# An antibody Fv against a Pedobacter DUF2007 protein

The target is a DUF2007 domain-containing protein from an unclassified Pedobacter, possibly a single domain of it: MKNDSGRLVQVFSGDVWKAKMIESMFLEHDLPCMVKNEHMSSIESPAVSAGGFNAAEVWVAAENAELAGQLVQEFFS

The starting Fv, with its heavy (HC) and light (LC) chains: VH: QVQLQESGAEVMKPGASVKISCKATGYTFTRYYIEWMKQRPGGGLEYIGEIKPSDGYTYYNEKFKGKATFTADTSSNTAYMQLSSLTSEDSAVYYCARFGHSYSYWGQGTTLTVSS VL: DIELTQSPATLSVTPGDSVSLSCRASQSVEKFLHWYQQKSHEPPRLLIKYATESASGIPSRFSGSGSGTDFTLSINSVETEDFGMYFCGQRFSSPITFGGGTKLEIK

Here is the predicted structure of the unmutated complex.
């Protein structure tokens, strides 16, 4: 367990829809990621949060954090 | 190559239910959301909602809660949308789509006609 | 819901003309505005993503501009294959919404 590169780093926190698009972008670059939504349920999606934001996070393996961070930065530029 | 193949046209009575299928080929079905859209005569597009096949996550536009229900069968790479309690207002072309950052792939559309 | 208002409803032009289509959002959608083309009896096709970026395989005569609330799709030197419907759609917040469309037709 400890000898694999299992450490995760958050590279995005924000709206669920933007997290979905970042996930899609990472998939196109063969970059594994984990998306965490505040209300993960098979029945309901999270509501838009106060200020128009749903809590969603995108996490990548630490070894990919630099590339993932650059891609996220380009996504918002 | 990515392809979404929808089921054929349907003619239904008011009050019935219909299930439209969307079979995906050419990509890893479980890794992408399937979105559903409605287009009535006159051209307006409405987003119904989406499903992620890997975990069954769904989102429904409030206008379609109680009307539409999404499911997915990962063994056949097929997404489904069920429309219940049909009325003439449900007559439209329905699209499934796989939206990604760089690409948007749409099924060919399923025409639903609800009439007496 | 974010409303998208497209104008004009119809553009009648001759092949070779250059045109601009307008899309206005009821509130800022930042750059998260996409343009779609739909020909008769076909599903929509993505033309422009994120307001200004051409989708894969789209001819260079199509370009997009704008951000926030005001967006423009430009077509330089319209070709006969370009006639059809054009929709804007926002993916800034749920639910995803679309404009009513602009019909581009031969004069």
């Amino acid at each position: 367990m400890k000898n694999d590169s299992g450490r995760l780093v958050q590279v995005f926190s924000g709206d669920v829809w933007k997290a979905k698009m970042i996930e899609s972008m990472f998939l196109e670059h063969d970059l594994p990621c984990m998306v965490k939504n505040e209300h993960m349920s098979s029945i309901e999606s999270p509501a838009v949060s106060a200020g128009g934001f749903n809590a969603a996070e995108v996490w990548v393996a630490a070894e990919n954090a630099e590339l993932a961070g650059q891609l996220v930065q380009e996504f918002f530029s | 190559q990515v392809q979404l193949q929808e089921s054929g046209a349907e003619v239904m009575k008011p009050g019935a239910s219909v299930k439209i299928s969307c079979k995906a080929t050419g990509y890893t079905f479980t890794r992408y959301y399937i979105e559903w859209m409605k287009q009535r005569p006159g051209g307006g597009l409405e987003y119904i909602g989406e499903i992620k096949p890997s975990d069954g996550y769904t989102y429904y536009n409030e206008k379609f809660k109680g009307k539409a229900t999404f499911t997915a069968d990962t063994s056949s790479n097929t997404a489904y949308m069920q429309l219940s309690s049909l009325t003439s207002e449900d007559s439209a072309v329905y699209y499934c789509a796989r939206f990604g950052h760089s690409y948007s792939y749409w099924g060919q559309g399923t025409t639903l006609t609800v009439s007496s | 819901d974010i409303e998208l208002t497209q104008s004009p409803a119809t553009l009648s032009v001759t092949p070779g003309d250059s045109v601009s289509l307008s899309c206005r959002a009821s509130q800022s959608v930042e750059k998260f505005l996409h343009w779609y083309q739909q020909k008769s009896h076909e599903p929509p096709r993505l033309l422009i993503k994120y307001a200004t970026e051409s989708a894969s395989g789209i001819p260079s005569r199509f370009s997009g501009s704008g951000s926030g609330t005001d967006f423009t799709l430009s077509i330089n030197s319209v070709e006969t294959e370009d006639f059809g419907m054009y929709f804007c759609g926002q993916r800034f917040s749920s639910p995803i919404t679309f404009g009513g469309g602009t019909k581009l037709e031969i004069k």

The site is mostly helical, running from W17 to E28 and taking in F75 and F76, with nearby strand and loop residues at its edges. Binder residues are marked HC or LC, and unmarked residues belong to the target. Numbering is sequential along each chain and follows no antibody scheme.

All structures and effects here are a structural model's predictions, unverified by experiment. Each step mutates the template, the best design so far, and is compared with it.

## Polar contacts at E28 and S77

What does HC S102->P do in CDR-H3? The serine hydrogen-bonds to E28 through both its backbone and its side chain. The variant is predicted to bind far more weakly, and the template stays. The model cannot place it with confidence. Proline has neither a backbone NH nor a hydroxyl, so it probably leaves the E28 carboxylate without a partner here.

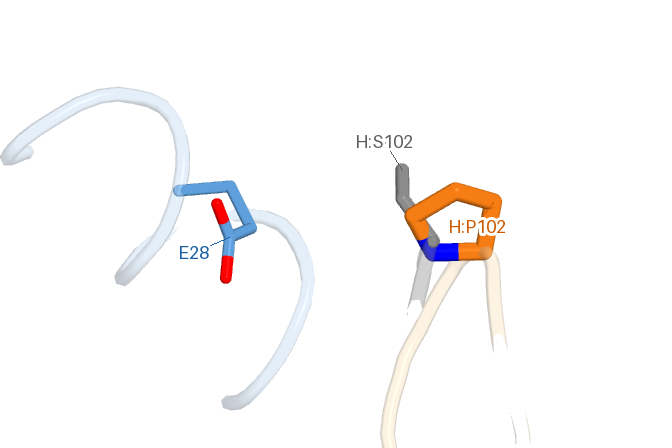
HC S102->P beside E28, with the old side chain in gray, the new one in orange and the target in blue. Each close-up shows one of several predicted models, with close polar atoms joined by dashes; a bond that most other predictions lack is treated as absent in the text.

How does HC G56->N + LC K31->N fare? The CDR-H2 glycine has no steady contact, while the CDR-L1 lysine hydrogen-bonds to the backbone of F75 and S77 and rests against F76. By the model, this pair is less likely to bind, so it is dropped. No reliable pose emerges. Asparagine may be too short to reach those backbone groups, though losing the glycine could also strain its loop.

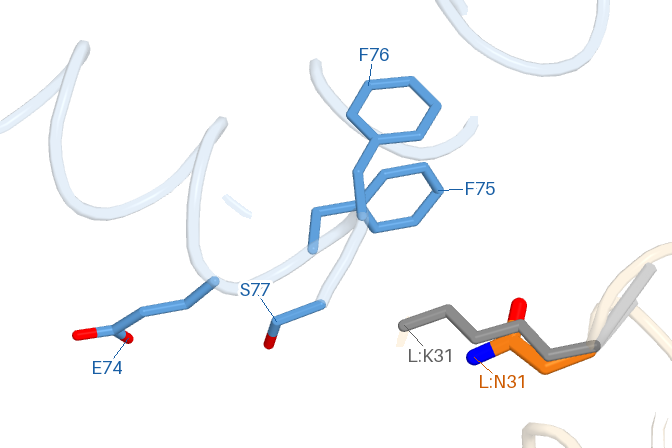
LC K31->N near E74, F75, F76 and S77, with the variant laid onto the earlier design's pose.

## The K18 side and CDR-H2

What happens with LC F92->L? This CDR-L3 ring lies against K18. Predicted binding is about the same, and the template is kept. Leucine only grazes D15, W17 and K18, but LC E30 gains a salt bridge to K18, HC E50 meets W17 and HC H101 packs against E28. These gains may offset the lost ring.

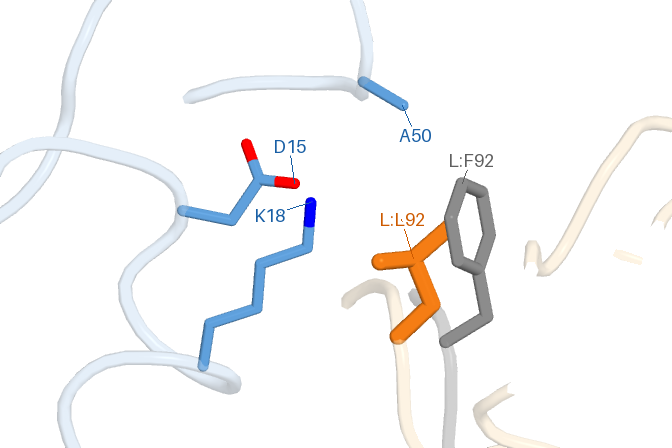
LC F92->L with D15, K18 and A50.

What comes of HC T58->Y + HC G100->S? The CDR-H2 threonine makes no lasting contact, and the CDR-H3 glycine just brushes M21, S24 and E28. The model finds the variant about as likely to bind, and neither mutation is retained. The tyrosine reaches I43 and the serine hydrogen-bonds to E28. HC Y33 and HC F99 also pack more widely, while LC K31 leaves F76. The added contacts evidently bring no net benefit.

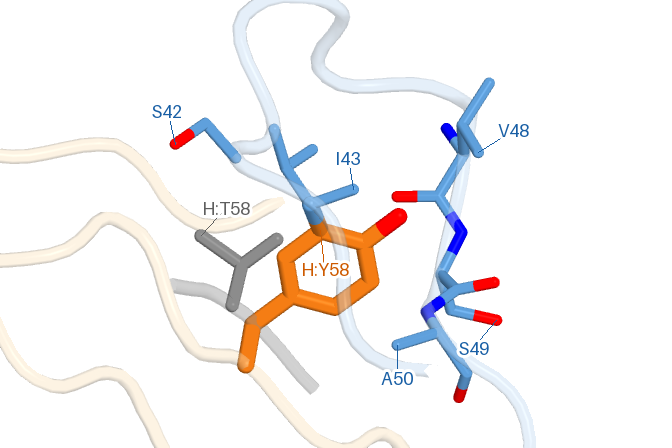
HC T58->Y near S42, I43, V48, S49 and A50.

Where does HC Y57->P + LC F32->D lead? The CDR-H2 tyrosine has no steady partner, whereas the CDR-L1 phenylalanine sits against K18, F75 and F76. A much weaker binder is predicted, and the pair is discarded. Its pose is uncertain. A short, charged aspartate is a plausible misfit beside aromatic rings, but the proline could also distort CDR-H2, and this step cannot separate the causes.

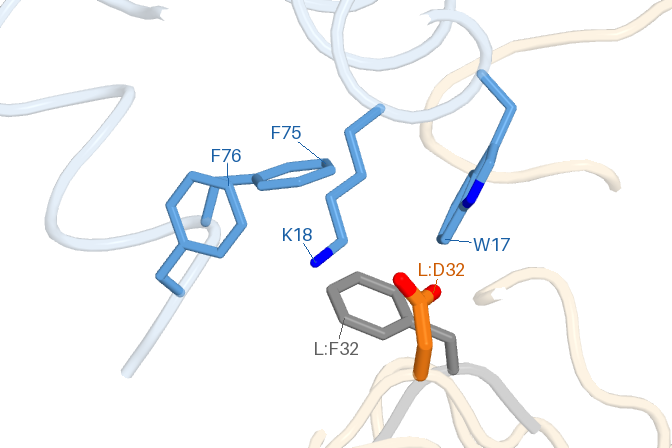
LC F32->D among W17, K18, F75 and F76.

## The face around W17 and M21

What is the effect of HC F99->M + LC I96->L? The CDR-H3 phenylalanine rests on M21, and the CDR-L3 isoleucine on W17. This design is predicted to bind more tightly and becomes the template. Leucine keeps the W17 contact, methionine has no steady contact, and HC H101 now packs against E28. A flexible chain in place of a rigid ring may let CDR-H3 settle, although the contacts do not establish which mutation matters.

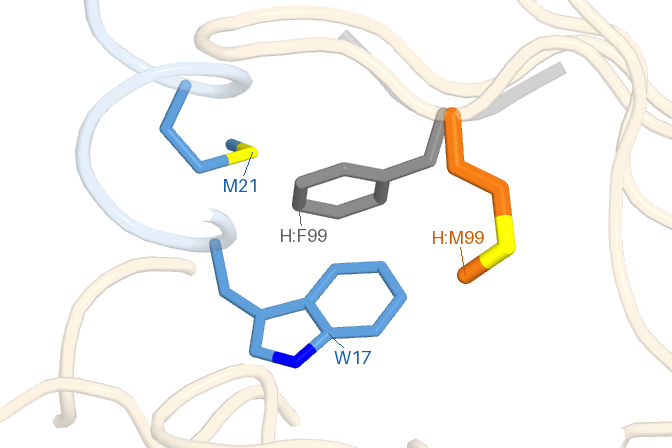
HC F99->M beside W17 and M21.

How does the model respond to LC F92->Y? The phenylalanine still lies on K18. Expected binding is essentially unchanged, so the template stands. Tyrosine keeps that packing and adds a hydrogen bond from its backbone to K18, while LC R91 loses touch with M21. The extra hydroxyl appears to offer little.

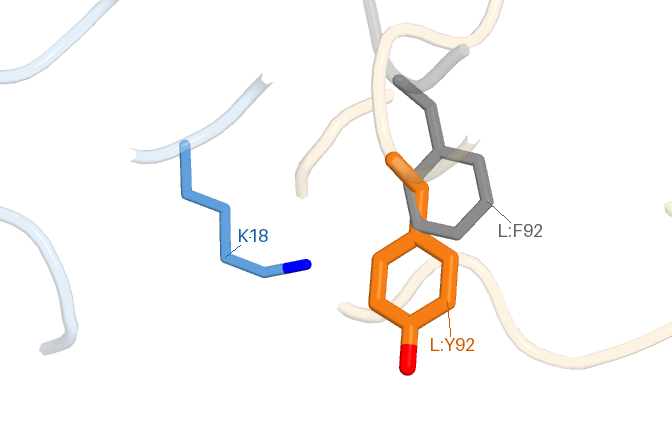
LC F92->Y against K18.

What follows from LC L96->I, which restores the starting residue? The leucine packs against W17. The variant is no more or less likely to bind, by the model, and leucine stays. Isoleucine touches W17 too. Because this variant differs from the start only by HC F99->M, the methionine probably accounts for the earlier gain.

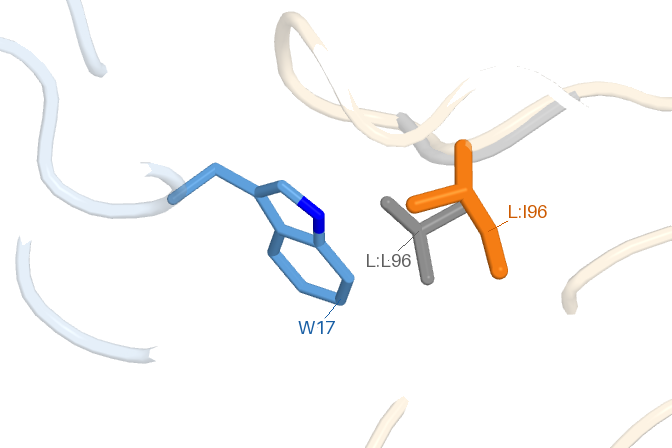
LC L96->I beside W17, with the old binder laid onto the new pose.

What does LC R91->M do in CDR-L3? The arginine packs against M21, and in the starting design it lies close to the like-charged K20. Tighter binding is predicted, and the mutation joins the template. Methionine packs on W17, as HC E35 now does, and the backbone of LC F92 hydrogen-bonds to K18, though LC S94 loses its packing on W17. A neutral, hydrophobic chain likely suits the tryptophan better and removes a positive charge from the neighborhood of K20.

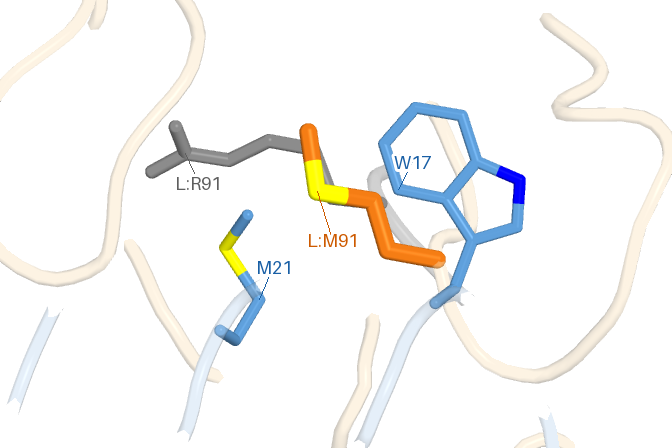
LC R91->M with W17 and M21.

## The L27 and E28 edge, and the light-chain loops

How does HC S102->D compare? The serine still holds E28 through its backbone and hydroxyl. The model makes this variant less likely to bind, and it is set aside. Aspartate touches E28 without those hydrogen bonds, putting negative charges side by side, and HC H101 loses its packing there. Together with the proline result, this suggests that E28 needs a hydrogen-bond donor at this position.

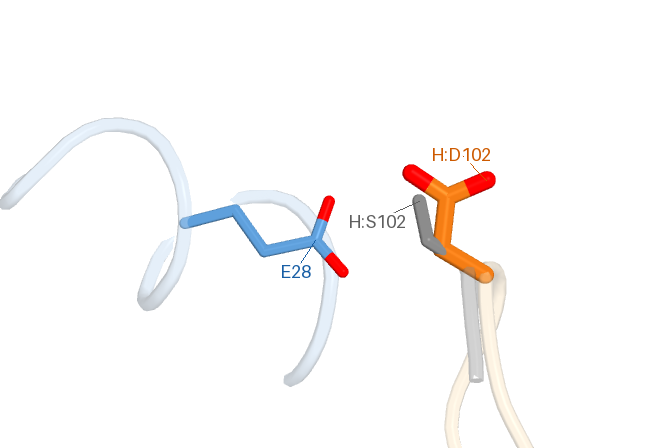
HC S102->D next to E28.

What about HC Y32->K in CDR-H1? The tyrosine leans on L27. Predicted affinity holds about level, and the template is unchanged. Lysine finds no steady partner, so the ring's contact with L27 seems to contribute little.

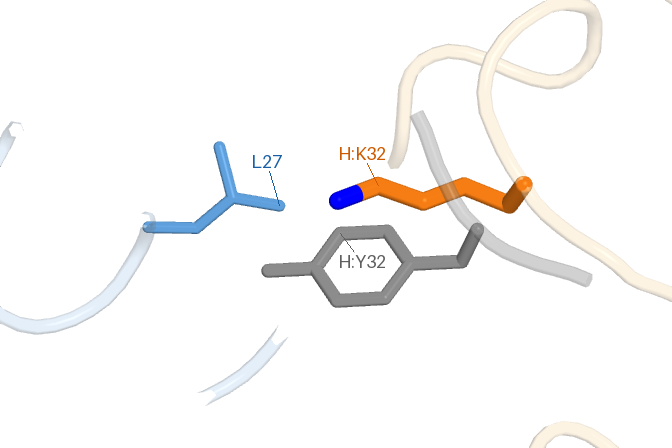
HC Y32->K near L27.

What happens with LC S94->P? This CDR-L3 serine only skims D15, V16 and W17. The variant is expected to bind much as the template does and is not carried forward. Proline packs against W17, but HC E50 loses its packing on K20 and HC Y57 leaves N37. The gain and losses may cancel.

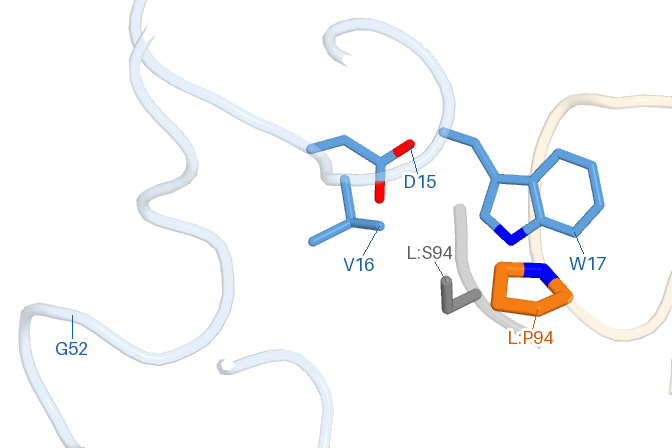
LC S94->P with D15, V16, W17 and G52.

How does LC Y50->M + LC M91->L turn out? The CDR-L2 tyrosine lies against F75, and the methionine against W17. Binding is predicted to be far weaker, so both original residues stay. Leucine still touches W17, but the new methionine scarcely reaches F75, and HC H101 loses its packing on E28. Loss of the ring-to-ring contact is a likely cause, though branched leucine may also fit poorly. Neither is tested alone.

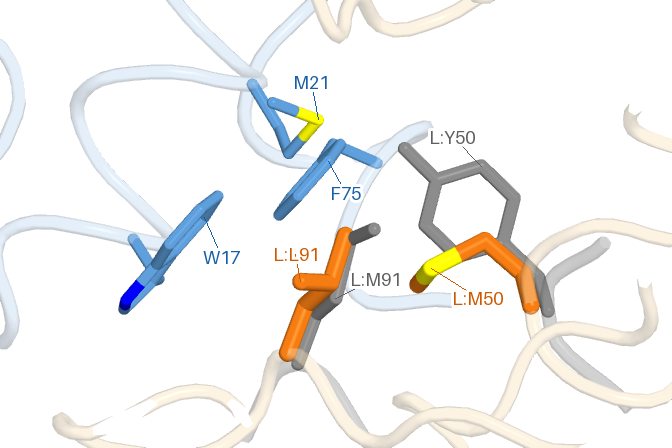
LC Y50->M + LC M91->L with W17, M21 and F75.

What comes of HC Y103->K? This CDR-H3 tyrosine makes only a glancing contact with E28. The model sees no real change in the likelihood of binding, and tyrosine remains. Despite its opposite charge, lysine forms no steady contact with E28, and HC E35 slips off W17. The position may be poorly placed for a salt bridge.

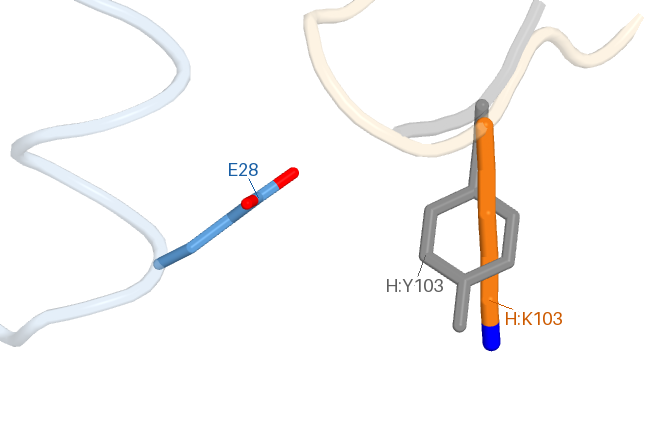
HC Y103->K near E28.

## The light chain at K18 and W17

What is the effect of LC F92->M? The phenylalanine packs on K18 and hydrogen-bonds to it through its backbone. Predicted binding stays comparable, leaving the template as it is. Methionine keeps the packing without the hydrogen bond, and LC E30 gains a salt bridge to K18. With leucine and tyrosine also tolerated, this position seems to accept a range of sizeable, uncharged side chains.

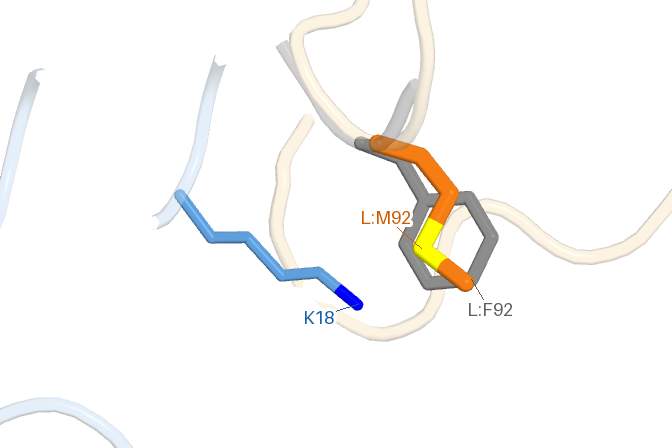
LC F92->M against K18.

How does LC F32->Y fare? The ring packs against K18, F75 and F76. This variant is predicted to bind more weakly and is not kept. Tyrosine touches the same residues, so the contacts do not explain the loss. Its hydroxyl may be unwelcome in a largely nonpolar spot, which would also fit the result for the pair containing aspartate.

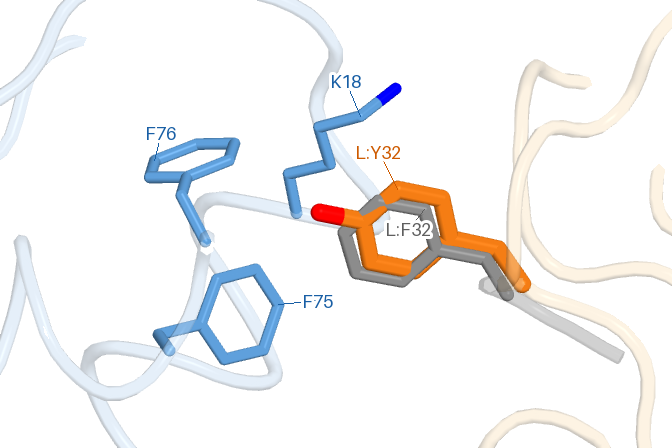
LC F32->Y among K18, F75 and F76.

What does LC L96->I do on the present template? The leucine still rests against W17. By the model, the variant is more likely to bind, and it becomes the template. Isoleucine keeps the W17 contact, and LC S94 gains a hydrogen bond to D15. The same mutation makes no difference alongside LC R91, so its value appears to depend on LC M91, perhaps because these side chains fit around the tryptophan together.

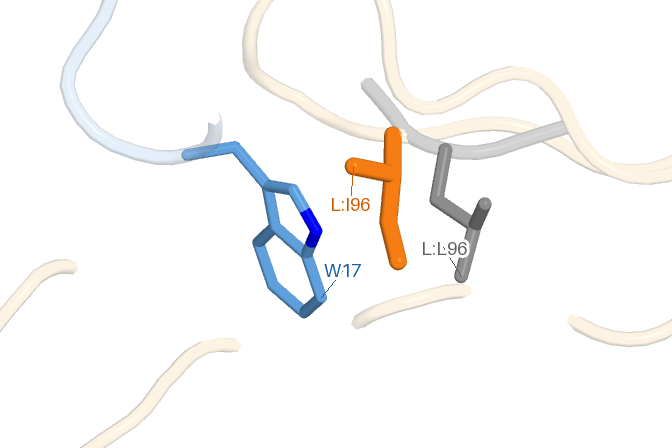
LC L96->I beside W17.

## The whole interface

Which design comes out best? It carries HC F99->M + LC R91->M, with LC I96 back as it began. It is predicted to bind far more tightly than the start, and its modelled interface is confident.

Its sequence is: VH: QVQLQESGAEVMKPGASVKISCKATGYTFTRYYIEWMKQRPGGGLEYIGEIKPSDGYTYYNEKFKGKATFTADTSSNTAYMQLSSLTSEDSAVYYCARMGHSYSYWGQGTTLTVSS VL: DIELTQSPATLSVTPGDSVSLSCRASQSVEKFLHWYQQKSHEPPRLLIKYATESASGIPSRFSGSGSGTDFTLSINSVETEDFGMYFCGQMFSSPITFGGGTKLEIK

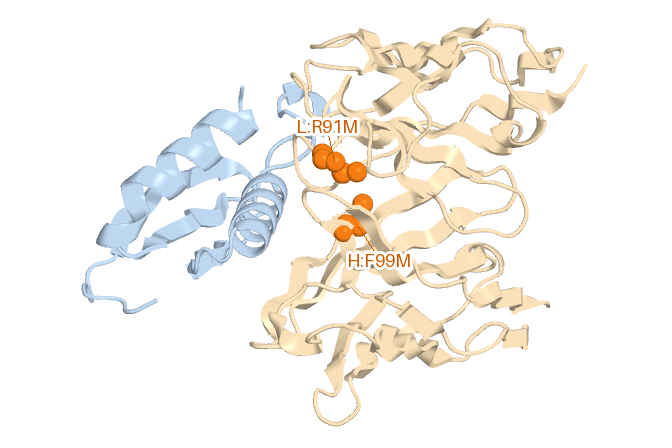
The final complex, with the target in pale blue, the binder in pale orange and the side chains that differ from the start as orange spheres.

What does this target want from a binder? The predictions favor a hydrophobic cradle for W17, with flexible HC M99 and LC M91 beside LC I96 and framework HC Y47. They favor keeping the rings of LC F32 and probably LC Y50 against the F75 patch, and a small hydrogen-bond donor, HC S102, at E28. Next to it, HC H101 packs across S24, M25, E28 and F75.

HC E35 and HC E50 form salt bridges with K20, and HC K52 with E23, though no step tests them. The long LC K31 seems worth keeping for the backbone of F75 and S77, on the evidence of a paired mutation only. There is more freedom at LC F92, HC Y32 and HC Y103.

The predictions disfavor proline or an acid in place of HC S102, arginine in place of LC M91, and added polarity at LC F32.